The binder covers a loop-rich surface of porphobilinogen deaminase from Actinomycetota, where many arginines and serines lie beside a hydrophobic patch. It is a 64-residue minibinder with three helices. All structures here are computed, and every verdict on binding is a prediction drawn from scoring a modeled interface, not a measurement.

Target: MRVATRRSALARAQAFQTARALAGDDAELVPLRTTADREPDKLVADFGTKGLFVDALREAVLDGDCDIAVHSYKDLPTEPVDGLVVGAVPPRADARDLLVTRDGHALSTLPRISTVGTSSERRRVQLLRARPDLQVISVRGNLDTRLRKVHEGEFDAIVVALAGLQRLYTPEEDGGVGPLGLPLHAVPLEPGECLPSPAQGALAVECRRDDAETRKRLARVEDAGARATVTAERSFLATVGGGCLAPIGALATELPGRVLELAAMLADPGRRKVLRRSLRGPIAEPERLGRELAQQMLADGGEQLVAAVQERRDREAGG

Starting binder: SLEKYLDDNQREGLEEFKEDYKDLSPNDEDKIYNPHDEYKDEFDMNPLQTDVFKKLMKEFLKSQ

Each candidate carries substitutions in the binder and is compared with the reference, the best design so far, which is initially the starting binder.

Q: Binder N34, in helix 2, rests against target S8. What does N34→H do?

A: It is predicted to destabilize the complex. The histidine lies against target R6 instead, and binder D41 loses its hydrogen bond to the backbone of target A161. The larger ring may disturb how the helix sits.

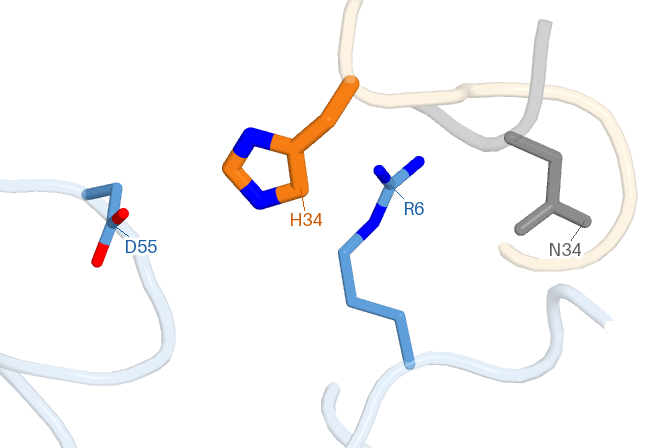
N34→H near target R6 and D55, with the old binder laid onto the new pose (old side chain gray, new orange, target residues blue). Each close-up shows one of several predicted models, with close polar atoms joined by dashes; some don't hold up in repeat predictions, and the text doesn't count them.

Q: Binder N34 touches target S8, F43 touches target S119, and D44 has a hydrogen bond to target S120 and a salt bridge to target R122. How does N34→G + F43→L + D44→N fare?

A: Predicted affinity is far lower, and no reliable pose emerges. Removing the charge that pairs with target R122 is a plausible cause, though glycine could also weaken helix 2.

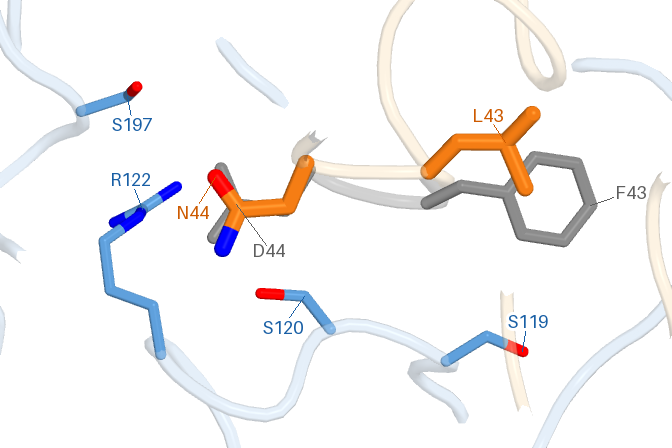
D44→N and F43→L laid onto the earlier pose, near target S119, S120 and R122.

Q: F43→Y adds a hydroxyl to the binder ring that meets target S119. What follows?

A: The candidate is inferior by the score. It cannot be placed with confidence, so contacts offer no explanation.

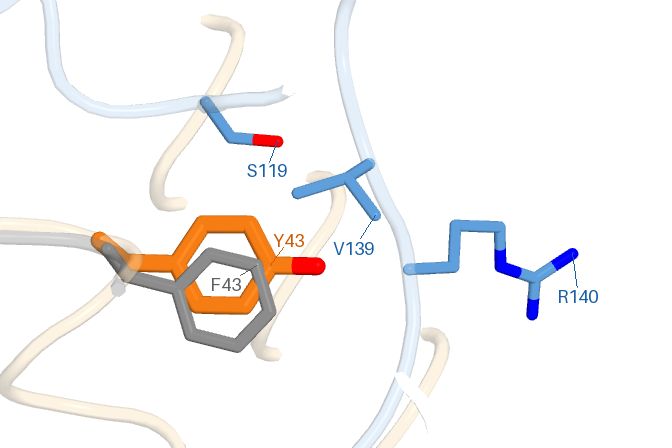
F43→Y beside target S119, V139 and R140.

Q: In helix 2, binder D41 pairs with target K74 and R123, E42 pairs with target R146 and hydrogen-bonds to target S119 and S120, and F43 touches target S119. What about D41→E + E42→Q + F43→Y?

A: The set is predicted to stabilize the complex and becomes the reference. Binder E41 keeps both salt bridges and is no longer close to the like charge of target D97. Binder Q42 hydrogen-bonds to the backbone of target V139 and G141, Y43 stays on target S119, and binder E19 gains a salt bridge to target R140. Since tyrosine alone scores worse, the benefit probably comes from the other substitutions or from the combination.

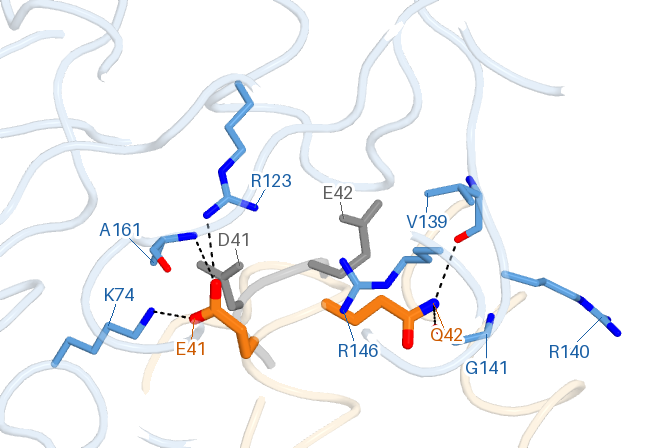
E42→Q and D41→E among target K74, R123, V139, G141 and R146.

Q: Binder N9, in helix 1, hydrogen-bonds to target S119, E121 and S138, while D44, in a binder loop, engages target S120 and R122. What is the effect of N9→T + D44→W?

A: The candidate is far inferior by the score and has no dependable pose. Threonine may be too short for the asparagine's network, and tryptophan puts uncharged bulk at a polar site. Either could be responsible.

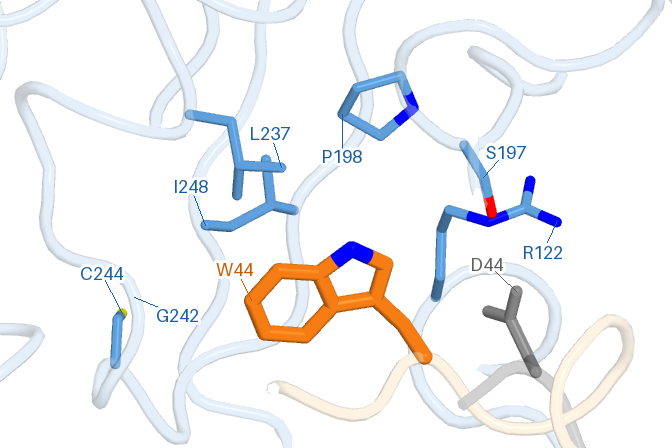
D44→W near target R122, S197, L237 and C244.

Q: Binder E19, in helix 1, forms a salt bridge with target R140. How does E19→I compare?

A: Predicted affinity is much lower, and the placement is uncertain. This lone substitution suggests that the charge pair matters, although a branched hydrophobic residue might also suit this part of the helix poorly.

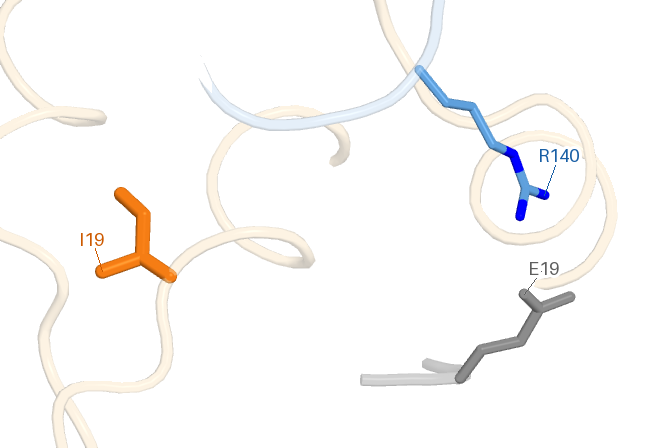
E19→I laid onto the earlier pose, beside target R140.

Q: Binder E3 has no lasting target contact, N9 bonds to target S119, E121 and S138, and E41 pairs with target K74 and R123. What comes of E3→L + N9→S + E41→D?

A: Together they are predicted to destabilize the complex greatly, leaving no trustworthy pose. The shorter side chains may fit their partners less well. Aspartate at binder position 41 makes both salt bridges in the starting design, however, so reach alone is a doubtful explanation there.

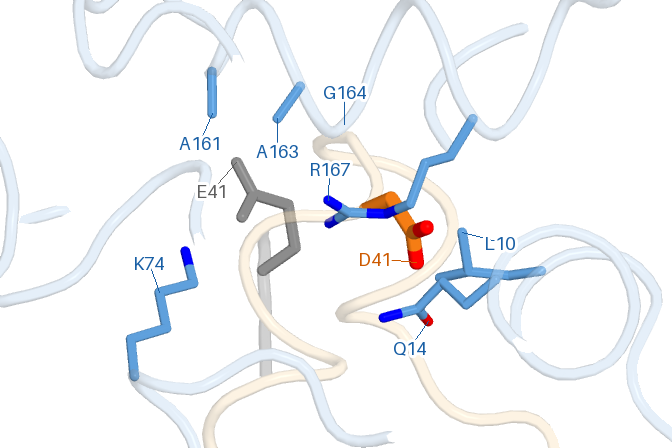
E41→D laid onto the earlier pose, near target K74, A161 and R167.

Q: Binder E29 hydrogen-bonds to target T34, H36 leans on target R6, and D44 pairs with target R122. Where does E29→D + H36→Q + D44→N land?

A: By the score it is far inferior, with no settled pose. Every candidate so far that replaces binder D44 fares badly, which points to a need for the acid, but none changes it alone.

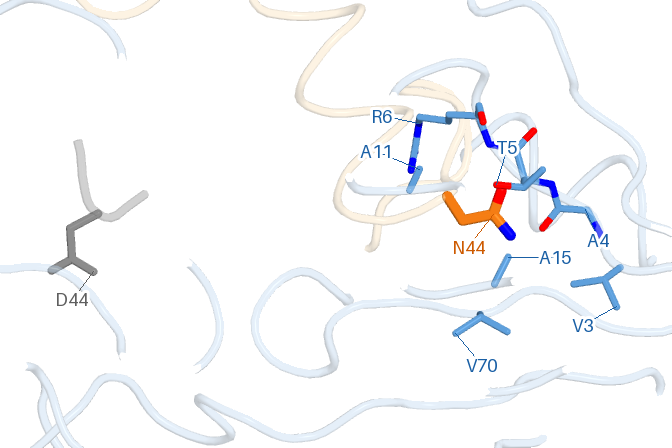
D44→N laid onto the earlier pose, with target T5, R6 and A11 among the residues drawn.

Q: Binder Y5, in the opening loop, lies against target F47 and bonds to its backbone, and D30, in helix 2, pairs with target R7. What happens with Y5→R + D30→Y?

A: Predicted affinity is sharply lower, and the model finds no convincing placement. The pair removes an aromatic contact and makes the binder more positive against an arginine-rich surface, and both effects may contribute.

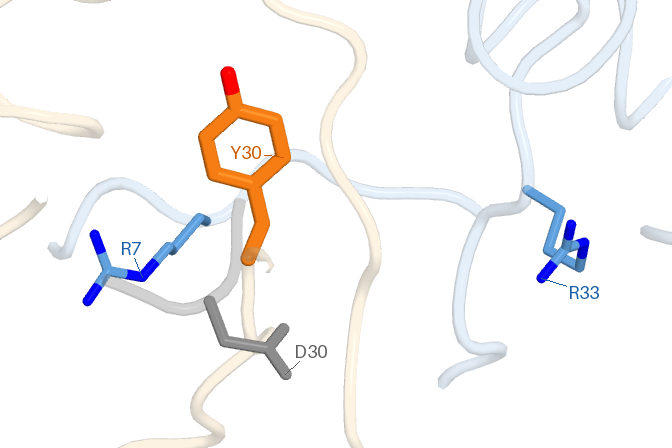
D30→Y beside target R7 and R33.

Q: Binder K55, in helix 3, sits against target F53. What does K55→F bring?

A: Predicted affinity is higher, and this candidate becomes the reference. The ring contacts target L43 as well as F53, probably suiting this hydrophobic patch better than a charged side chain. Binder K58 gains contacts with target F53 and the backbone of target D37, while binder E41 loses its salt bridge to target R123.

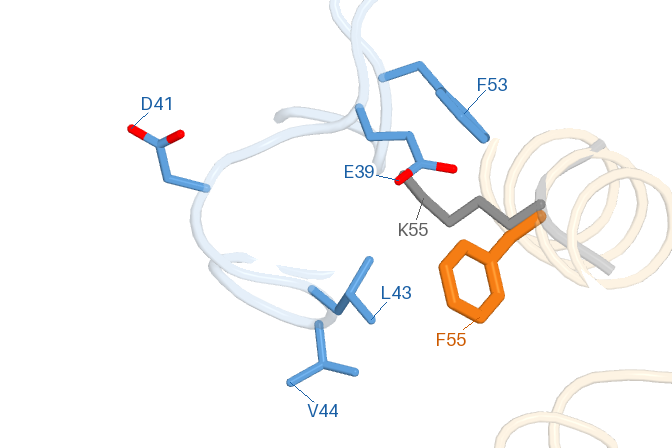
K55→F near target L43, V44 and F53.

Q: Binder Q42 bonds to the backbone of target V139 and G141, Y43 touches target S119, and F55 touches target L43 and F53. How does Q42→E + Y43→F + F55→K perform?

A: These reversions are predicted to destabilize the complex strongly. Binder E42 regains its salt bridge to target R146, but the pose shifts. The bonds to target V139 and G141 disappear, as do the contact with target L43 and the pairing of binder E19 with target R140. Binder E41 remains, so it seems insufficient by itself to explain the earlier gain.

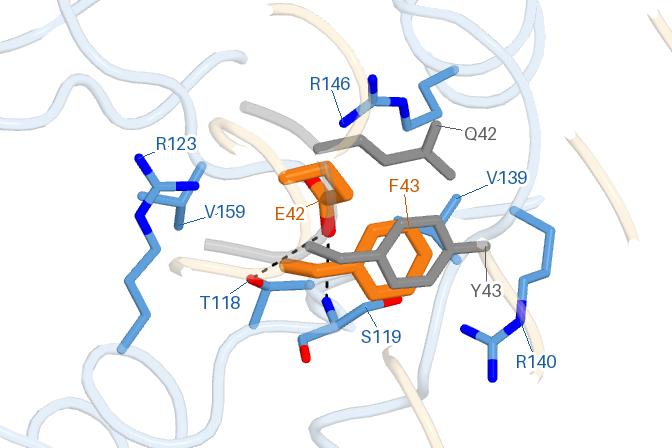
Q42→E and Y43→F near target S119, V139, R140 and R146.

Q: Binder I32, in helix 2, only grazes target T34. What results from I32→A?

A: The candidate is inferior by the score. Alanine makes no persistent contact, and although binder E41 and P47 gain contacts, helix 3 loses some with target D37 and F53. Isoleucine may help position the helices indirectly.

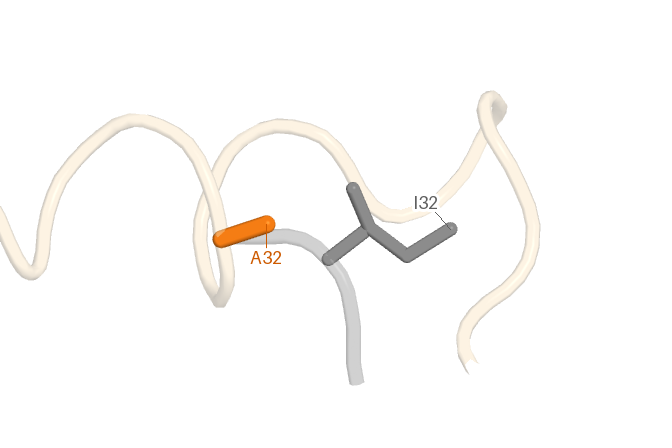
I32→A, with no target residue near enough to draw.

Q: In the reference, binder N34 touches target T34. Binder K54, in helix 3, pairs with target D37, touches target F53 and sits near the like charge of target R6. What does N34→D + K54→L do?

A: It is superior by the score and becomes the reference. Binder D34 meets target S8 and bonds to the backbone of target A9, L54 keeps the contact with target F53, and binder D30 gains salt bridges to target R7 and R33. Binder F55 loses touch with target L43. A more negative binder probably suits these arginines, but neither substitution is tested alone.

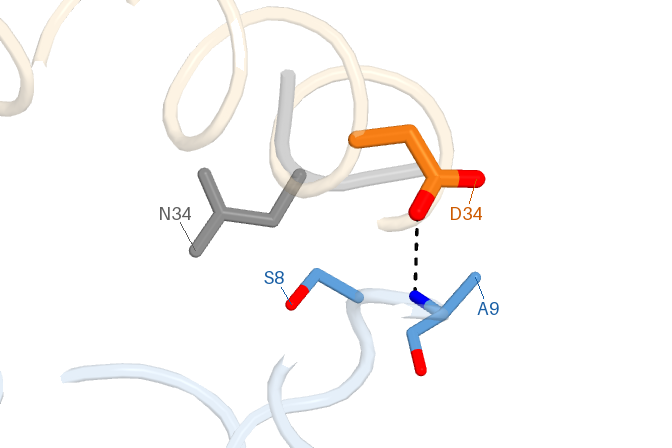
N34→D beside target S8 and A9, with the old binder laid onto the new pose.

Q: In helix 3, binder P47 rests on target D75 and L76, while binder F55 now has no steady partner. What is the result of P47→A + F55→D?

A: Predicted affinity is about the same, and the reference stays. Binder A47 only brushes target K74 through P77, and binder D55 scarcely reaches target R38. The phenylalanine may matter less in this pose, or the two effects may cancel.

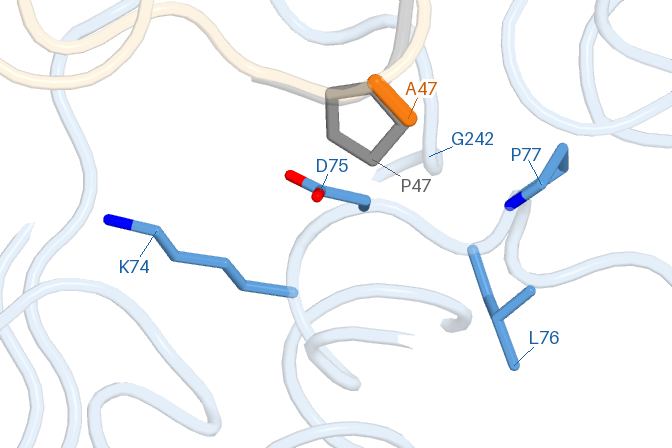
P47→A near target K74, D75, L76 and P77.

The best design overall carries N34→D + D41→E + E42→Q + F43→Y + K54→L + K55→F. Its predicted affinity is far higher than the starting binder's, and its interface is modeled with confidence.

Final binder: SLEKYLDDNQREGLEEFKEDYKDLSPNDEDKIYDPHDEYKEQYDMNPLQTDVFLFLMKEFLKSQ

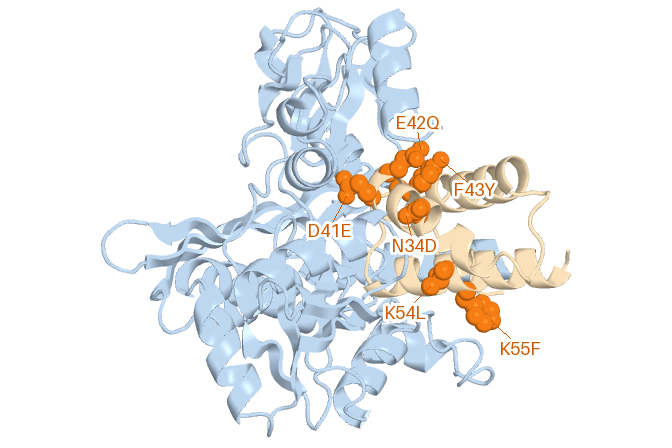
The final complex, with the target pale blue, the binder pale orange and side chains that differ from the start as orange spheres.

The predictions favor a binder that presents acids to the target's basic residues. Binder E12 and E19 meet target R140, D30 meets target R7 and R33, D37 meets target R6, E38 meets target R146, E41 meets target K74 and R123, and D44 meets target R122. Of these acids, only E19 is tested by a lone substitution.

They also favor hydrogen bonds to the target's backbone from binder N9, D34 and Q42, with Y43 favored only alongside E41 and Q42. The hydrophobic patch around target V44, F47 and F53 suits aromatic or aliphatic side chains at binder positions 5, 48 and 54, and at 55 in some poses.

The changes to avoid, by these predictions, are removing the paired acids at binder positions 19, 30 and 44, replacing Y5 or N9, putting histidine at 34, and trimming I32, which counts despite its faint contact with the target.